# Fitting a minibinder to a BrnT family toxin

How can a small protein grip a surface that is both charged and greasy? This site on a bacterial BrnT family toxin mixes acidic and hydrophobic side chains across strands, loops and a helix. Covering it displaces water, which suits nonpolar groups but leaves polar ones needing partners.

Target sequence: MSAFEYDEAKSQANLEKHGISFSDAQAIWADPDALEVQARSEDEPRFLVIGMIGQKHWSAVVTYRGTITRLISVRRSRKSEVYLYES

Starting binder: DPNRLYRFPVSVSAGGKRATVIVETYNRGPDAPVVVYDRRGVRREFPSFRAAVRFYRELLRAQ

Folding the sequences together gives this model.
Amino acid sequence: MSAFEYDEAKSQANLEKHGISFSDAQAIWADPDALEVQARSEDEPRFLVIGMIGQKHWSAVVTYRGTITRLISVRRSRKSEVYLYES
Amino acid sequence: DPNRLYRFPVSVSAGGKRATVIVETYNRGPDAPVVVYDRRGVRREFPSFRAAVRFYRELLRAQ
């Protein structure tokens, strides 16, 4: 069972900018075909998680704090990310 | 350094099953050749990262 954390102010900003709150974005992890790839980062390791909610592809940037998944940002998947997901 | 080997984990899911593999490549683009090691250290080569993802998804679905 996954546990999530995030900054509430950043979740609200994400909703305004990208059309999804971090609470709703947790549905990405319900996708049985989700793909996770480590992203480039200088400090704390970050991961890109690509999954579907309904008929839309979403890409979430996360970090891990022990067993807790911290959501950093979520946006609609770019074309290249959709192609990778549908491989 | 453009000639350095990139080595990073990838988690692939299919049908509610998950495999984590280590990908090695000189170019992290989706069409660059990659070498992949599974959790037992079994090495496989693929013409692209996308081909590797497809293979492991098919492998998971066959379980």

All structures and outcomes here are computed predictions, untested by experiment. Each variant changes the current lead, the best binder so far. At first that is the starting design, which has no reliable placement on the target.

## 1. Position 57

Is changing arginine 57 to phenylalanine a gain, a loss or neutral for binding?

Result: A predicted loss. The binder's helix trades a positive charge for an aromatic ring, but neither version docks reliably, so contacts cannot explain the drop.

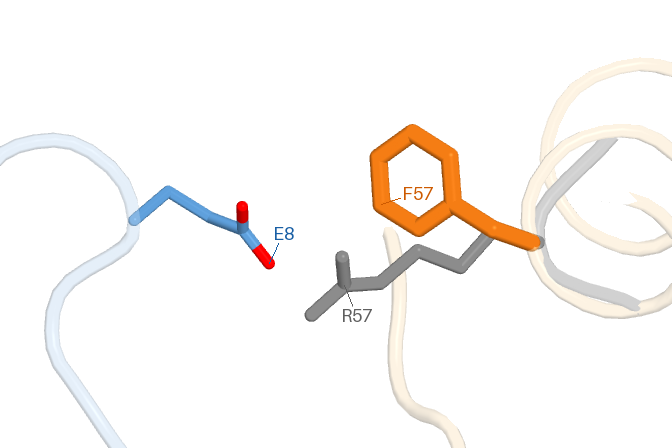
Arginine 57 (old side chain, gray) to phenylalanine (new, orange), with Glu8 (target, blue). Throughout, dashed lines are the polar contacts of just the one model drawn; the text follows the consensus of the predictions, so the two can differ.

## 2. Position 8

How does phenylalanine 8 to valine stack up against the current lead?

Result: Roughly level in predicted binding, so the lead stays. This first-strand side chain becomes smaller and branched, and placement remains uncertain.

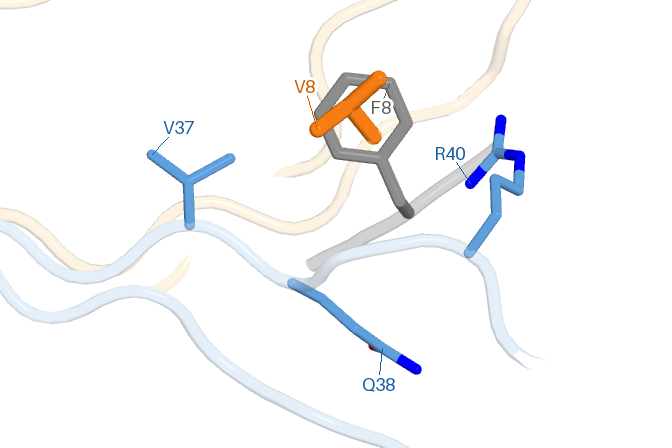
Phenylalanine 8 to valine, with target Val37, Gln38 and Arg40.

## 3. Position 57

Does binding rise after changing arginine 57 to tryptophan?

Result: No, it is predicted to fall. A second aromatic replacement fares worse than arginine, hinting that charge or flexibility matters, though no dependable structure confirms this.

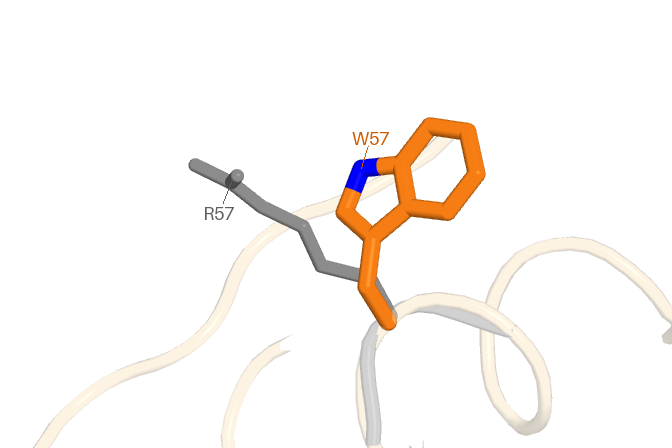
Arginine 57 to tryptophan, with the old binder overlaid on the new pose.

## 4. Positions 54, 57 and 61

Does a variant with arginine 54 to lysine, arginine 57 to histidine and arginine 61 to glutamine at least match the current lead?

Result: No, its predicted binding falls short. The helix loses positive charge, but docking is unresolved and no single change can be blamed.

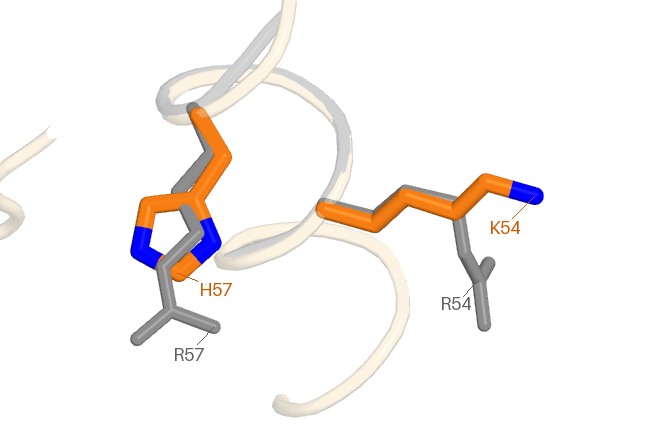
Arginine 54 to lysine and arginine 57 to histidine, with the binders overlaid.

## 5. Positions 18 and 28

Is there any binding benefit from arginine 18 to lysine with arginine 28 to tyrosine?

Result: No predicted benefit, and no harm. Neither the binder's second-strand Lys18 nor its loop Tyr28 touches the target consistently. The lead stays.

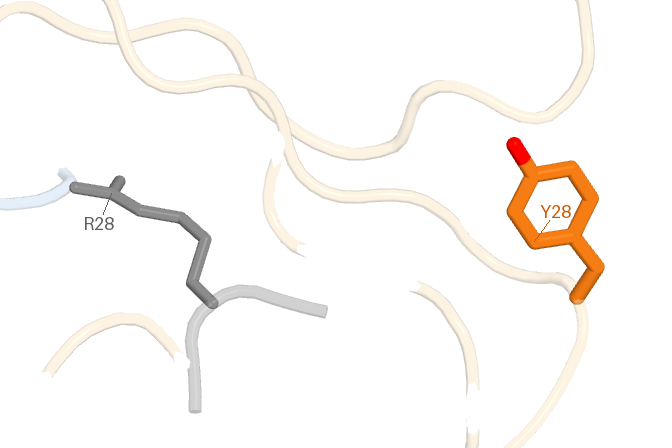
Arginine 28 to tyrosine, with the binders overlaid.

## 6. Positions 13, 14 and 18

Is binding preserved with serine 13 to lysine, alanine 14 to tyrosine and arginine 18 to lysine?

Result: No, predicted binding is reduced. Two small first-strand residues become bulky, but without a trustworthy pose, crowding is only a guess.

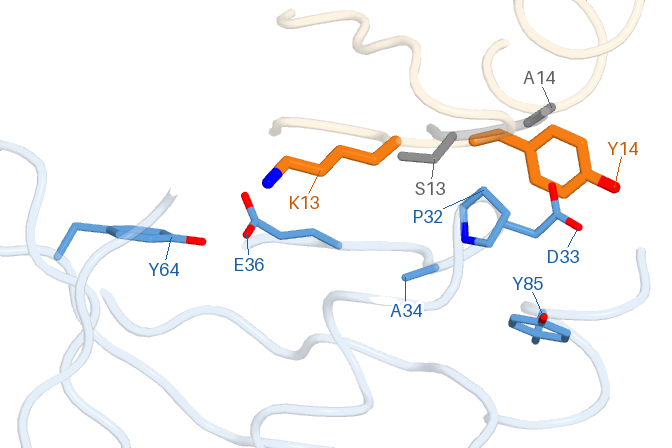
Serine 13 to lysine and alanine 14 to tyrosine, with target residues including Pro32, Asp33 and Ala34.

## 7. Positions 28 and 61

Would you label arginine 28 to lysine plus arginine 61 to glutamate a gain, a loss or neutral?

Result: A predicted loss. The loop keeps its charge while the helix position turns negative. That may suit an acidic site poorly, although placement is still uncertain.

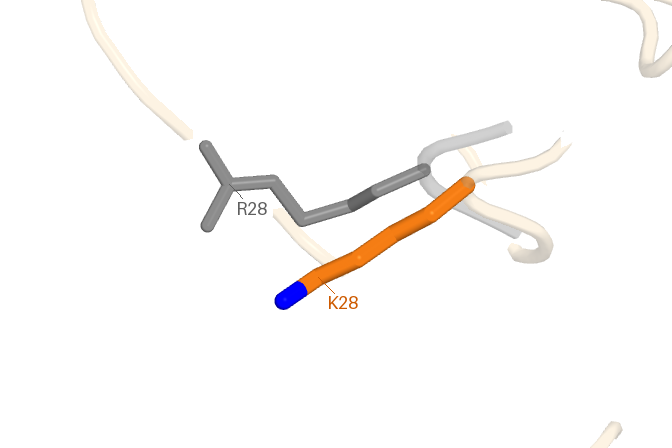
Arginine 28 to lysine, with the binders overlaid.

## 8. Position 9

Where does proline 9 to glutamate stand against the current lead?

Result: Far ahead in predicted binding, and it becomes the lead. The binder now has a defined pose, with first-strand Glu9 lying against target Gln38 and hydrogen bonding to it through the backbone.

Proline lacks the amide hydrogen used in strand pairing, so removing it probably lets the strands join. The new charge is a less likely cause, since it sits near the target's negative Glu36.

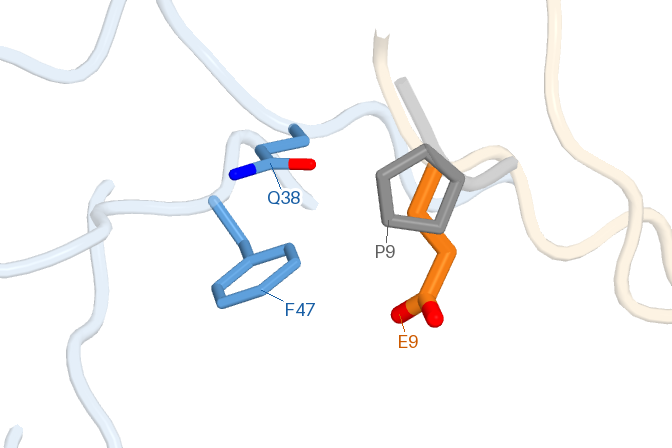
Proline 9 to glutamate, with target Gln38 and Phe47.

## 9. Positions 50 and 53

Does binding rise after arginine 50 to leucine and valine 53 to isoleucine?

Result: Yes, predicted binding rises, and both helix changes carry forward. Binder Leu50 gives up hydrogen bonds to target Tyr83 and Ser87 but still rests against both and adds Leu84. Binder Ile53 keeps contact with target Leu35 and leaves Ser87. Better hydrophobic fit is plausible, though neither change is isolated.

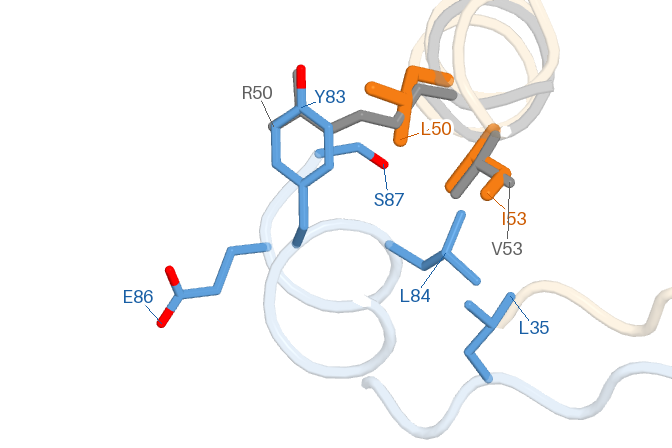
Arginine 50 to leucine and valine 53 to isoleucine, with target Leu35, Tyr83, Leu84 and Ser87.

## 10. Positions 6 and 30

Is a variant with tyrosine 6 to tryptophan and proline 30 to phenylalanine at least as good as the current lead?

Result: No, it is predicted to fall short. Either ring at binder strand position 6 meets target Arg40, and the binder's loop Phe30 presses on target Leu84, which proline only grazes. These contacts do not explain the loss; proline's stiffness may matter.

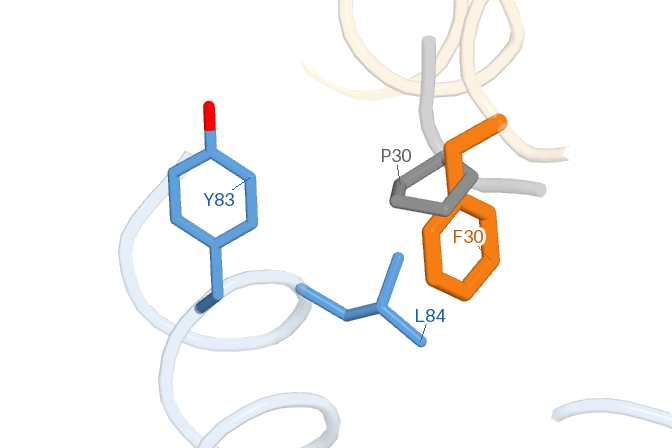
Proline 30 to phenylalanine, with target Tyr83 and Leu84.

## 11. Position 34

Does valine 34 to alanine bring any binding benefit?

Result: None; it is a large predicted liability. Neither side chain on this third strand contacts the target steadily, yet binder Arg28 loses its hydrogen bond to the backbone of target Gln38. The effect seems indirect, perhaps through altered packing within this particular binder.

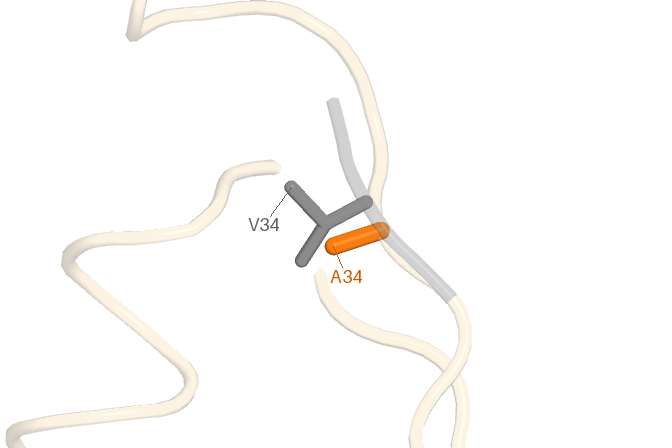
Valine 34 to alanine, with no target residue close enough to show.

## 12. Positions 21, 40 and 50

Is binding preserved with valine 21 to leucine, arginine 40 to glutamate and leucine 50 to arginine?

Result: Preserved and improved in the prediction, giving a new lead. Binder Arg50 regains its hydrogen bond to the backbone of target Tyr83 while keeping leucine's packing partners. The binder's strand Leu21 and loop Glu40 make no lasting target contact.

Elsewhere, binder Asp31 gains packing and a hydrogen bond with target Tyr83, while binder Ser13, Gly15 and Gly16 lose hydrogen bonds. No single change can claim the net gain.

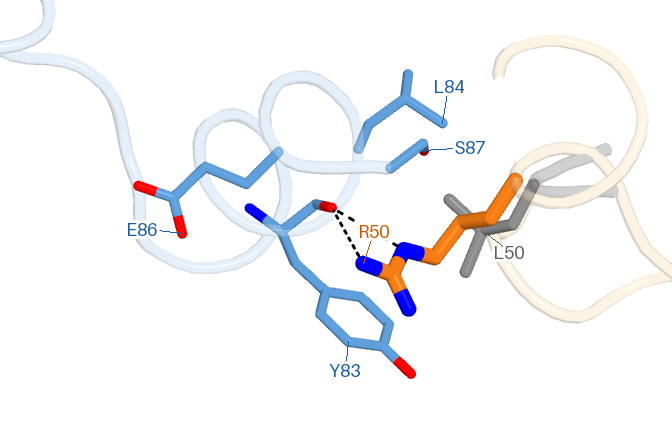
Leucine 50 to arginine, with target Tyr83, Leu84, Glu86 and Ser87.

## 13. Positions 10 and 57

Is valine 10 to isoleucine with arginine 57 to lysine a gain, a loss or neutral?

Result: A large predicted loss. Binder strand position 10 still touches target Val37. Binder Arg57 bridges the backbones of target Asp33 and Tyr85, whereas lysine bonds only to Tyr85. Arginine's broad, forked tip may be needed to span them, although other hydrogen bonds also shift and isoleucine could contribute.

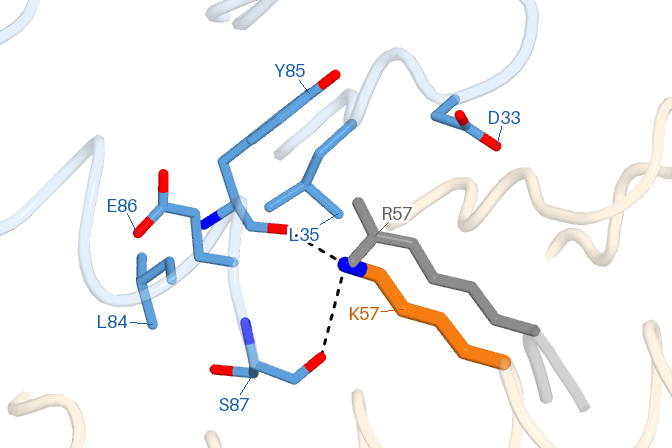
Arginine 57 to lysine, with target residues including Asp33, Leu35 and Tyr85.

## 14. Positions 50 and 57

How does arginine 50 to glutamine plus arginine 57 to valine compare with the current lead?

Result: Far behind in predicted binding. The two arginines hydrogen bond to the target backbone at Tyr83, Asp33 and Tyr85, and without them the binder no longer docks reliably. Valine's side chain cannot make such bonds, a plausible part of the cause.

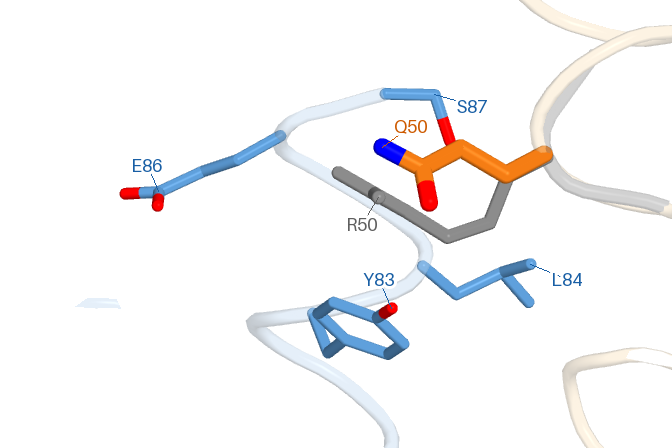
Arginine 50 to glutamine, overlaid on the earlier pose, with target Tyr83, Leu84 and Ser87.

## 15. Positions 28 and 31

Does binding rise after arginine 28 to aspartate and aspartate 31 to asparagine?

Result: No, it is predicted to fall sharply. In the lead, binder Arg28 bonds to the backbone of target Gln38, and binder Asp31 to target Tyr83. Neither replacement holds a steady contact, and binder Pro30 also leaves Tyr83. The loop appears to let go, and new strand contacts do not compensate.

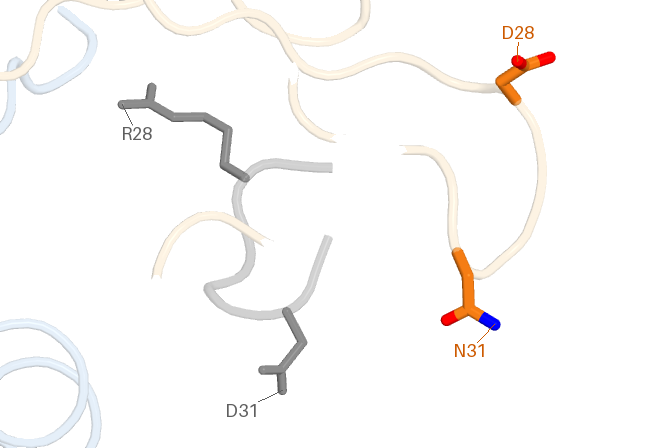
Arginine 28 to aspartate and aspartate 31 to asparagine, with the binders overlaid.

## 16. Positions 34 and 49

Does valine 34 to alanine with phenylalanine 49 to leucine clear the bar set by the current lead?

Result: Yes, it surpasses it in predicted binding, and both changes are kept. Binder Leu49, in the helix, meets target Leu84 as phenylalanine does, while binder Ala34 has no stable target contact. Contacts alone do not explain the gain. Since the same alanine hurts in variant 11, its effect probably depends on Leu49 or on the changes adopted in between.

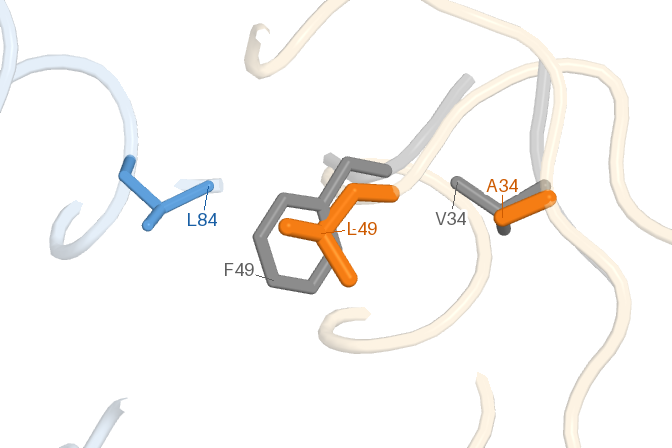
Phenylalanine 49 to leucine and valine 34 to alanine, with target Leu84.

## 17. Positions 13 and 61

Is there any benefit from serine 13 to leucine with arginine 61 to histidine?

Result: None; predicted binding is far worse. Binder Leu13 touches target Ala34 but loses serine's hydrogen bonds to it. Binder His61 merely brushes target Asp33, where arginine forms a salt bridge. Either loss could account for the drop.

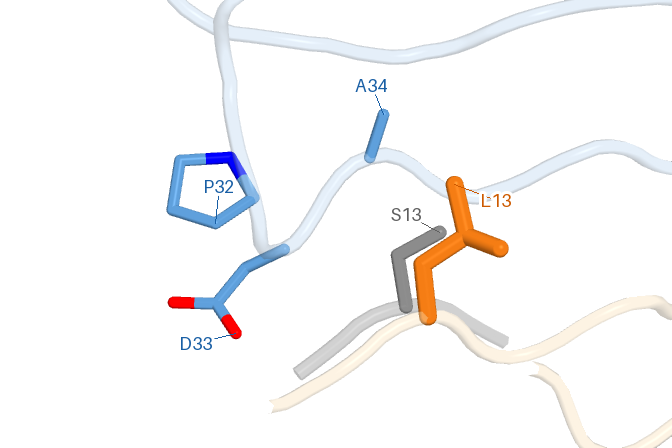
Serine 13 to leucine, with target Pro32, Asp33 and Ala34.

## What this target wants

The best design is variant 16, far ahead of the start in predicted binding and with a confidently modelled interface. It carries Glu9, Leu21, Ala34, Glu40, Leu49 and Ile53.

Final binder: DPNRLYRFEVSVSAGGKRATLIVETYNRGPDAPAVVYDREGVRREFPSLRAAIRFYRELLRAQ

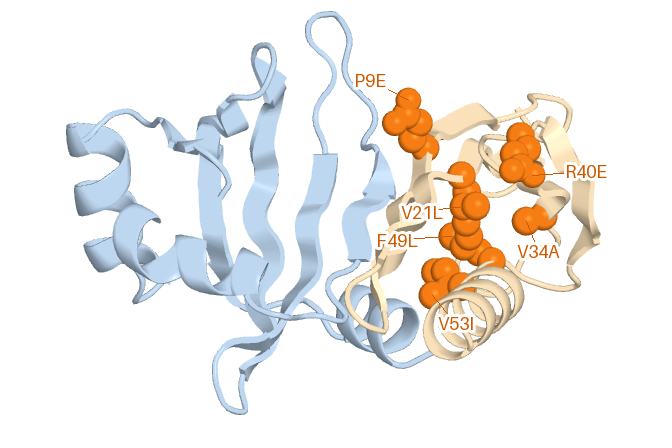
The final complex, with the target pale blue, the binder pale orange and side chains that differ from the start as orange spheres.

The predictions favor a binder strand that pairs with the target backbone, joining binder positions 9, 11, 13 and 14 to target Gln38, Glu36, Ala34 and Pro32. Small, polar Ser13 adds a hydrogen bond. Alongside, the binder's hydrophobic Phe8 and Val10 cover target Val37, and its Arg18 forms a salt bridge with target Glu36.

On the binder's helix, they favor aliphatic residues at 49 and 53 against target Leu84 and Leu35, arginines at 50 and 57 to bond with the target backbone, and arginine at 61 opposite target Asp33. In the binder's loop, they favor Arg28 for target Gln38, and Pro30 and Asp31 for target Tyr83. Many of these preferences rest on grouped changes or on contacts alone.

The predictions argue against proline at binder position 9, bulky residues at 13, stripping the loop of its hydrogen bonds, and replacing Arg57, as every variant lacking it fares worse. Even a position away from the interface, such as binder residue 34, needs judging afresh in each new sequence.